Researcher: A phenylalanine near the N-terminus of our target, a bacterial YjzC family protein, nestles against a nanobody's CDR2 and CDR3.

The target is: MPVFQKEKTMASKPVFRPGQEAPRSGQWEQIGPRGGRTGNERTVTRGEPLPPTPRPGMGYILVDPTKHGGRSK

The starting nanobody is: QVQLVESGGGSVQAGGSLRLSCAASGNISRINIVGWFRQAPGKEREGVAALDTILGDTYYADSVKGRFTVSLDNAKNTVYLQMNSLKPEDTALYYCAAVDNPDGEVSAKPSAYDYWGQGTQVTVSA

A model of the two together, with the target as the first chain:
């Protein structure tokens, strides 16, 4: 029976840029140009461009994904 | 279209290390799961490790946990498999595979993946 065991990673999350299409729906947090967490979250639907940021060099990380295809809690 | 190209295979003695690369190109913006698989002669293709490229979560088969590490260089669109403490039983043709799973569900089944590389051979001698 093929099974994977998830191993949580404490490393930094992949960073996405304003204007990229969001690859997953959910709460996306703006991060500073040097990687600092801002706590400012935007709700973005998969396929929508990640919104402009207030300052050049900022990006986004996904903090709270939204499920689409199955029953979820 | 998505193209995946594996590299980094080779021959090593038991206890040695290799790092495989999986370079992705094409329409990869929605690809969110990358898996590593292997197939030894006379055996079925089996899952080795996987990565959620959006959240950064990593997954491993029991047989490789603690020895293999998957990682991502997003700037290069490349997923790596670092293989340490290699054993003769790790000898196989290694494939990377990718899929867009909207819910981010990760599977060890080859049938869950839509795109496949051509494979890179890893041979571990006693």
């Amino acid at each position: 029976m093929p099974v994977f065991q998830k191993e949580k990673t404490m490393a930094s999350k992949p960073v996405f840029r304003p204007g990229q299409e969001a690859p997953r729906s959910g709460q996306w947090e703006q991060i500073g140009p040097r990687g600092g967490r801002t706590g400012n979250e935007r709700t973005v639907t998969r396929g929508e461009p990640l919104p402009p940021t207030p300052r050049p060099g900022m990006g986004y990380i996904l903090v709270d994904p939204t499920k689409h295809g199955g029953r979820s809690k | 279209q998505v193209q995946l190209v594996e590299s980094g295979g080779g021959s090593v003695q038991a206890g040695g290390s290799l790092r495989l690369s999986c370079a992705a190109s094409g329409n990869i913006s929605r690809i969110n799961i990358v898996g590593w698989f292997r197939q030894a002669p006379g055996k079925e293709r089996e899952g080795v490790a996987a990565l959620d490229t959006i959240l950064g979560d990593t997954y491993y088969a029991d047989s490789v946990k603690g020895r293999f590490t998957v990682s991502l260089d997003n700037a290069k669109n490349t997923v790596y498999l670092q293989m340490n403490s290699l054993k003769p039983e790790d000898t196989a043709l290694y494939y990377c595979a990718a899929v867009d799973n909207p819910d981010g569900e990760v599977s060890a089944k080859p049938s869950a993946y839509d795109y496949w590389g051509q494979g890179t051979q890893v041979t571990v001698s006693a």

Modeller: All structures and binding outcomes here are computed, not measured. Numbering runs sequentially along each chain, without an antibody scheme. The baseline is the best design so far.

Researcher: Binder Gly56, in CDR2, grazes target Thr9 and Pro14. Is glycine 56 to phenylalanine better, worse or the same for binding?

Modeller: Predicted to be about the same, so the baseline stays. Phe56 rests on target Ser12 and Pro14 and makes a backbone hydrogen bond to Thr9. Neighbouring packing on target Arg24 and Pro65 disappears, perhaps cancelling the gain.

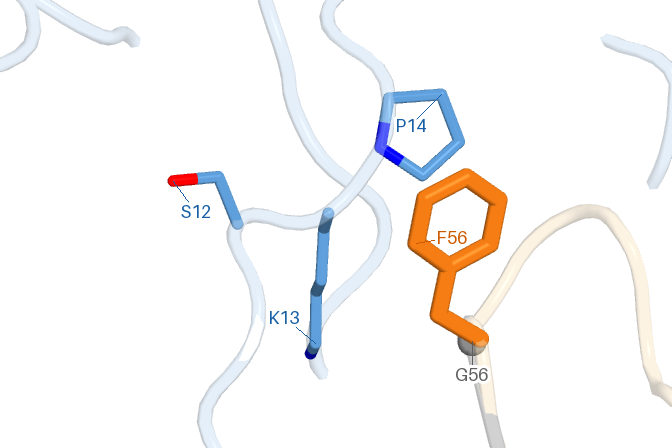
Glycine 56 (gray) to phenylalanine (orange), with target Ser12, Lys13 and Pro14 (blue). Only one of the repeated predictions is pictured each time, with dashes for its possible hydrogen bonds; a bond that most other predictions lack is treated as absent in the text.

Researcher: Binder Arg30, in CDR1, sits near target Arg46. Would arginine 30 to isoleucine make binding worse or better?

Modeller: Better, by prediction, and this becomes the baseline. Isoleucine finds no steady contact, so the benefit probably comes from removing repulsion between positive charges.

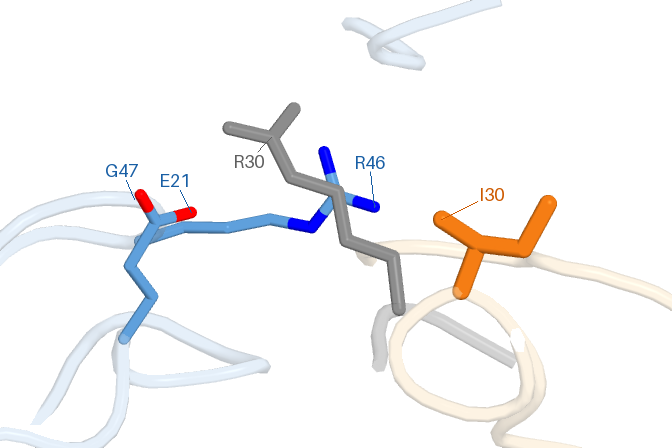
Arginine 30 to isoleucine, with target Glu21 and Arg46.

Researcher: Binder Asn32, also in CDR1, brushes target Pro23 and Arg24. Does asparagine 32 to glutamine lose affinity?

Modeller: No, it gains predicted affinity and is kept. Glutamine hydrogen-bonds to target Arg24 and the Pro23 backbone, though a CDR3 bond to target Gly69 goes. The extra methylene likely brings the amide within reach.

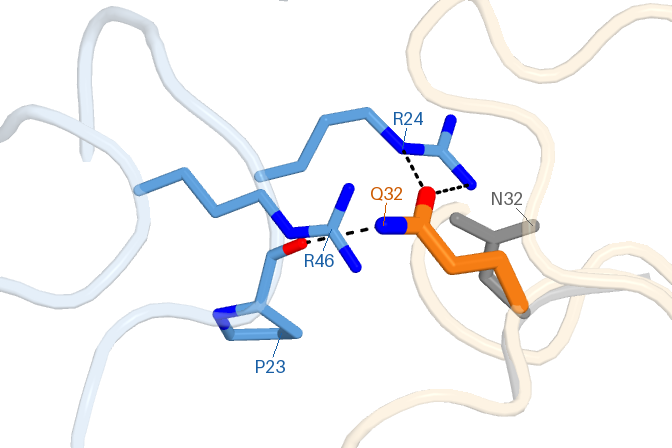
Asparagine 32 to glutamine, with target Pro23 and Arg24.

Researcher: Binder Ala108, in CDR3, lies against target Val3 and Phe4. What affinity change is expected for alanine 108 to tryptophan?

Modeller: A large predicted decrease, so alanine stays. No reliable bound arrangement emerges; the indole may be too big for this spot.

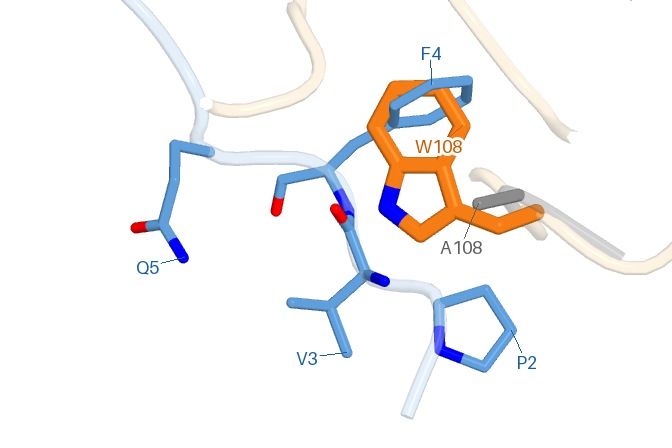
Alanine 108 to tryptophan, overlaid on the earlier pose, with target Val3 and Phe4.

Researcher: At that same contact, how does alanine 108 to valine compare with the baseline?

Modeller: About the same in modelled binding, and it is not adopted. Valine holds target Phe4 but loses Val3, suggesting that modest bulk fits without helping.

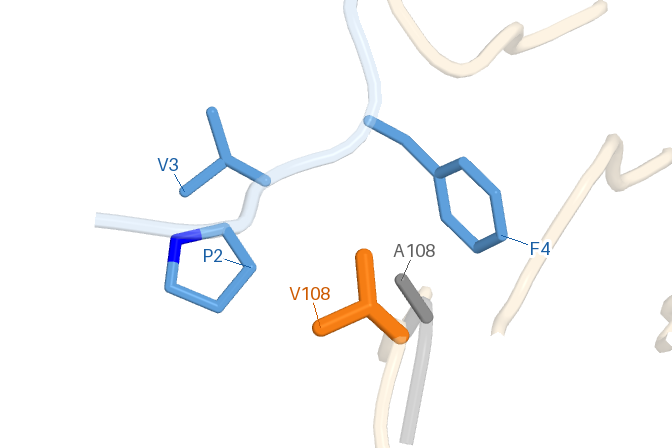
Alanine 108 to valine, with target Val3 and Phe4.

Researcher: Binder Leu55, in CDR2, touches target Leu62 and Pro65. Would leucine 55 to tryptophan hurt or help?

Modeller: It hurts predicted binding badly, so leucine stays. The nanobody cannot be placed confidently, possibly because the large ring crowds this hydrophobic patch.

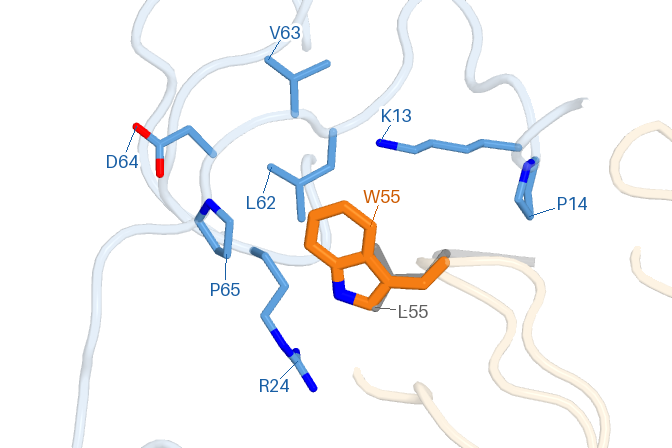
Leucine 55 to tryptophan, with target Leu62 and Pro65.

Researcher: Binder Ile54, in CDR2, sits among target Phe16, Pro23, Arg24, Trp28 and Leu62, while CDR3's Lys109 has no lasting contact. Does isoleucine 54 to valine with lysine 109 to methionine cost affinity?

Modeller: No, computed affinity rises, and both carry forward. Valine touches the same residues and methionine makes no steady contact, so the contacts don't explain the gain, and neither change can be credited alone.

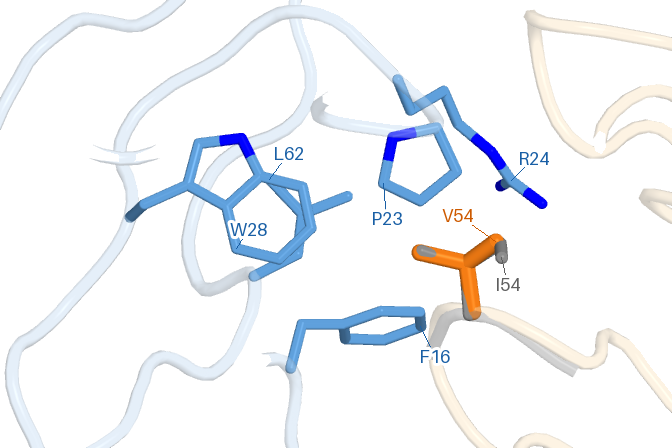
Isoleucine 54 to valine, with target Phe16, Pro23, Arg24, Trp28 and Leu62.

Researcher: Binder Gln32 bonds to target Pro23 and Arg24, and Val54 occupies that cluster. What is expected from glutamine 32 to phenylalanine with valine 54 to isoleucine?

Modeller: A large drop in predicted affinity; neither is kept. Phenylalanine leans on target Pro23 without the hydrogen bonds, isoleucine misses target Trp28, and binder Asp100 loses its salt bridge to target Arg46. Lost polar contacts may matter, but the changes aren't separated.

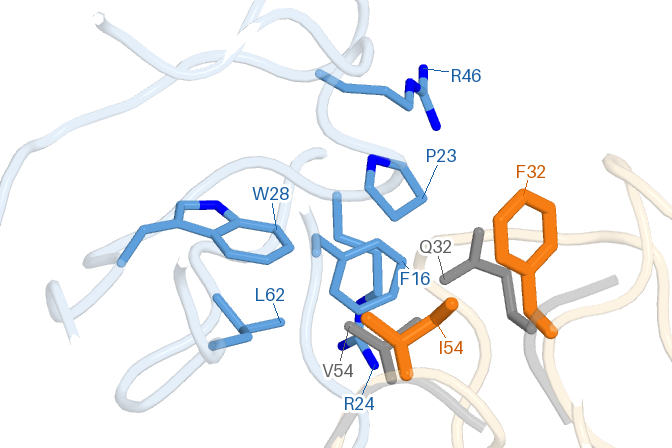
Glutamine 32 to phenylalanine and valine 54 to isoleucine, with target Pro23, Arg24 and Trp28.

Researcher: Binder Thr53, in CDR2, skims target Pro14 and Phe16. Is threonine 53 to valine better, worse or the same?

Modeller: About the same by prediction, so threonine stays. Valine's contact is equally light. Binder Asn74 gains a bond to the target Val15 backbone while binder Asp103 releases target Lys67 and His68, perhaps an even trade.

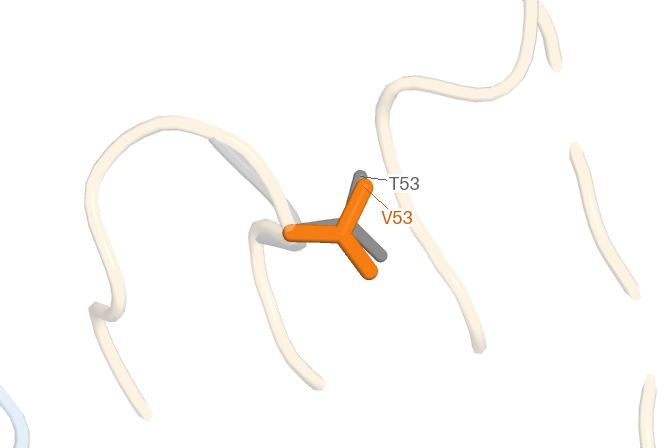
Threonine 53 to valine, with no target residue close enough to draw.

Researcher: Binder Glu105, in CDR3, has no stable target partner. Would glutamate 105 to proline make binding worse or better?

Modeller: Neither, as modelled, and the baseline stands. Proline also lacks a partner, and the same trade involving binder Asn74 and Asp103 appears. The loop seems to tolerate stiffening here.

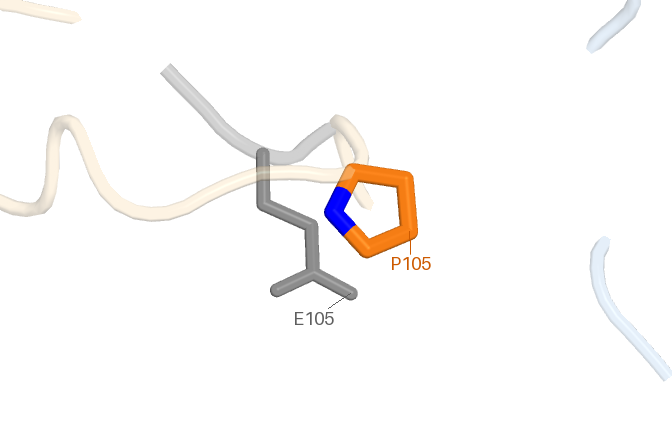
Glutamate 105 to proline, with no target residue in range.

Researcher: Binder Gln32 still bonds to target Pro23 and Arg24. Does glutamine 32 to tryptophan lose affinity?

Modeller: Yes, predicted affinity falls sharply, so glutamine stays. Tryptophan lies against target Pro23, Arg24 and Arg46, but that packing apparently cannot replace the amide's hydrogen bonds.

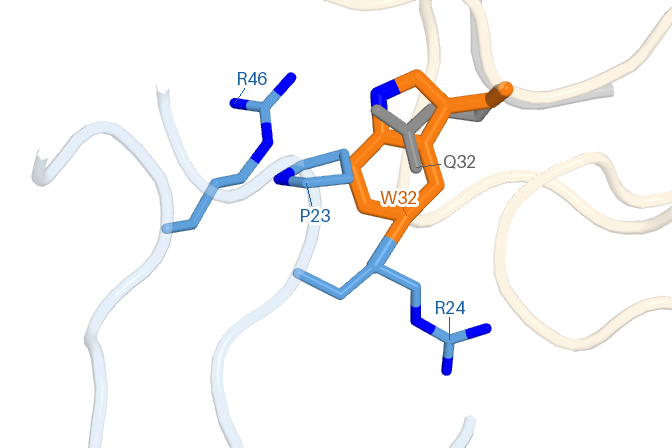
Glutamine 32 to tryptophan, with target Pro23, Arg24 and Arg46.

Researcher: With binder Leu55 against target Leu62 and Pro65, what should leucine 55 to isoleucine do to affinity?

Modeller: A decrease is predicted, and leucine remains. Isoleucine keeps target Leu62 but loses Pro65. Their sizes match, so the position of the branch probably matters.

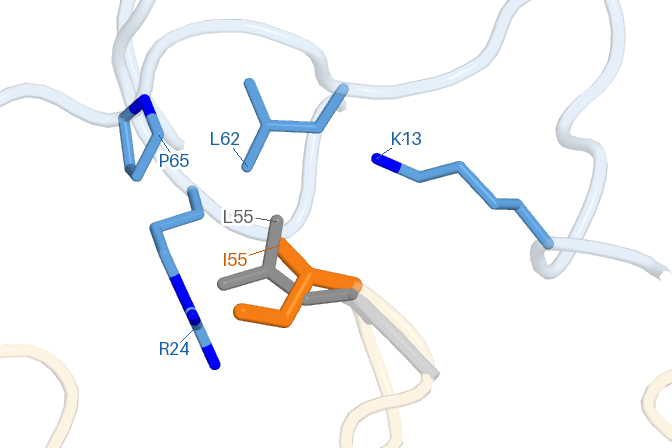
Leucine 55 to isoleucine, with target Leu62 and Pro65.

Researcher: Binder Tyr59, in CDR2, rests on target Phe4 and Lys6. How does tyrosine 59 to arginine compare with the baseline?

Modeller: Worse in predicted binding, so it is dropped. Arginine touches both residues but brings positive charge beside target Lys6, which likely repels it. Binder Asp57 also stops packing against that lysine.

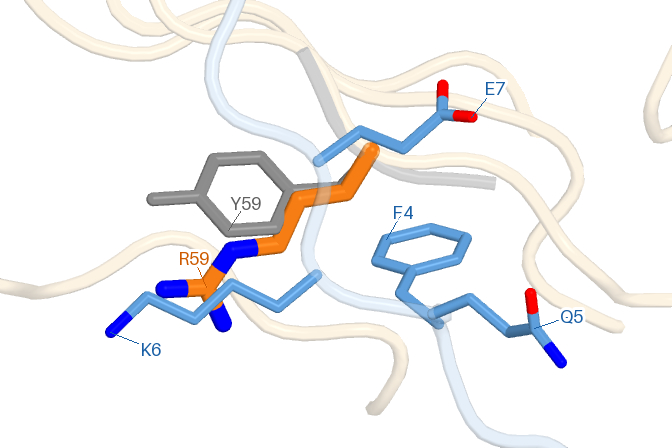
Tyrosine 59 to arginine, with target Phe4 and Lys6.

Researcher: Binder Gly104, in CDR3, makes no persistent contact. Would glycine 104 to alanine weaken or strengthen binding?

Modeller: Strengthen it, by prediction, giving a new baseline. Alanine makes no steady contact either, but binder Ser29, Gln32 and Asn74 gain hydrogen bonds to target Glu21, Arg24 and Val15, respectively. Packing on target Phe16 and Pro65 and the Arg46 salt bridge are lost. A less flexible loop may shift how the nanobody sits.

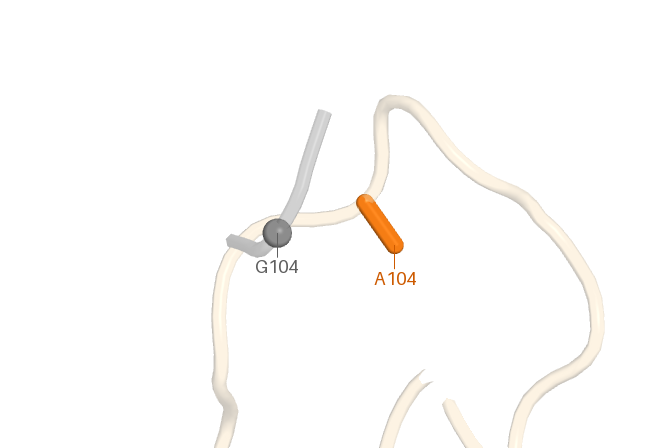
Glycine 104 to alanine, the old binder overlaid on the new pose, with no target residue in range.

Researcher: Binder Leu55 now touches target Leu62, and CDR3's Asp103 touches target Lys67. Does leucine 55 to lysine with aspartate 103 to asparagine lose affinity?

Modeller: Yes, a large loss is predicted, and both are discarded. No trustworthy complex emerges. Adding charge at a hydrophobic patch or removing it beside a lysine could each contribute.

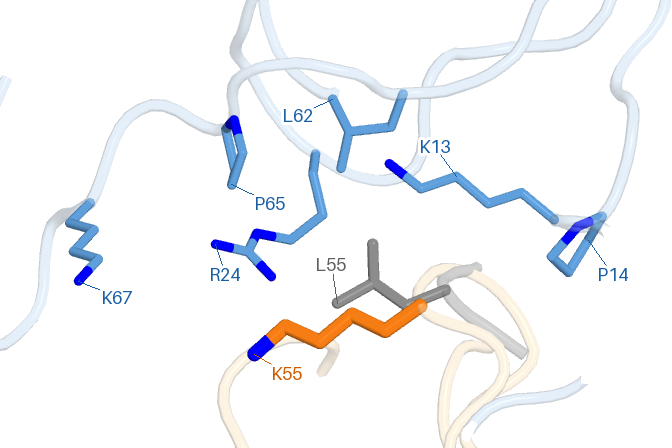
Leucine 55 to lysine, with target Leu62, Pro65 and Lys67.

Researcher: Binder Thr53 still skims target Pro14 and Phe16. What is expected from threonine 53 to valine on this baseline?

Modeller: A decrease in computed affinity, so threonine stays. Local contacts are unchanged; binder Leu55 regains target Pro65, but binder Ser29 loses target Glu21. The earlier baseline lacks that hydrogen bond, which may explain why the same change is neutral there.

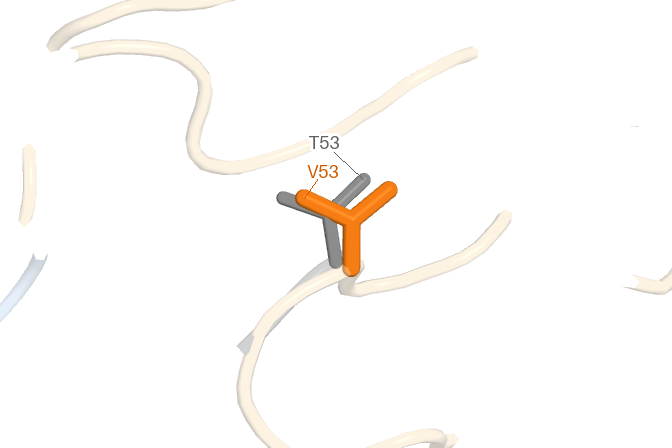
Threonine 53 to valine, with no target residue near enough to show.

Researcher: Which design is best overall?

Modeller: The one combining arginine 30 to isoleucine, asparagine 32 to glutamine, isoleucine 54 to valine, glycine 104 to alanine and lysine 109 to methionine. It is predicted to bind far better than the start, with moderate confidence in its interface.

Its sequence is: QVQLVESGGGSVQAGGSLRLSCAASGNISIIQIVGWFRQAPGKEREGVAALDTVLGDTYYADSVKGRFTVSLDNAKNTVYLQMNSLKPEDTALYYCAAVDNPDAEVSAMPSAYDYWGQGTQVTVSA

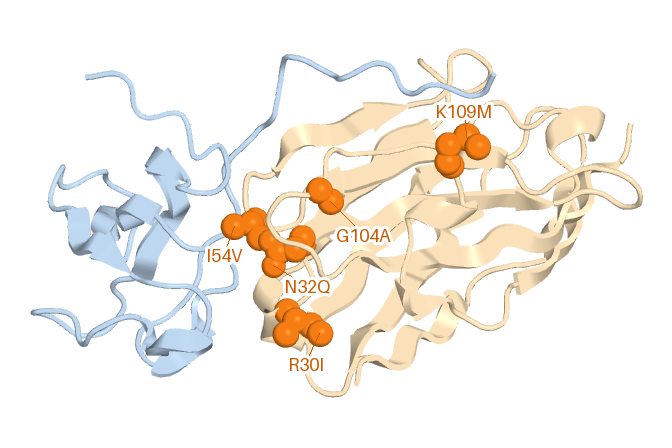
The final complex, with the target pale blue, the binder pale orange and changed side chains as orange spheres.

Researcher: What does this target want from a binder?

Modeller: The predictions favor polar partners for target Arg24: glutamine at binder position 32 and a salt bridge from Asp52. Around target Leu62, they favor aliphatic side chains, with leucine at 55 and valine at 54, though valine is supported only by paired changes. Against target Phe4, they favor tyrosine at 59 and something small at 108. Binder Asp57 pairs with target Lys6, while the backbones of binder Thr58 and Tyr60 hold target Glu7 and Gln5. Alanine at 104 seems to help indirectly.

They disfavor positive charge at binder positions 30 and 59, facing target Arg46 and Lys6, and bulky aromatics at 32, 55 and 108.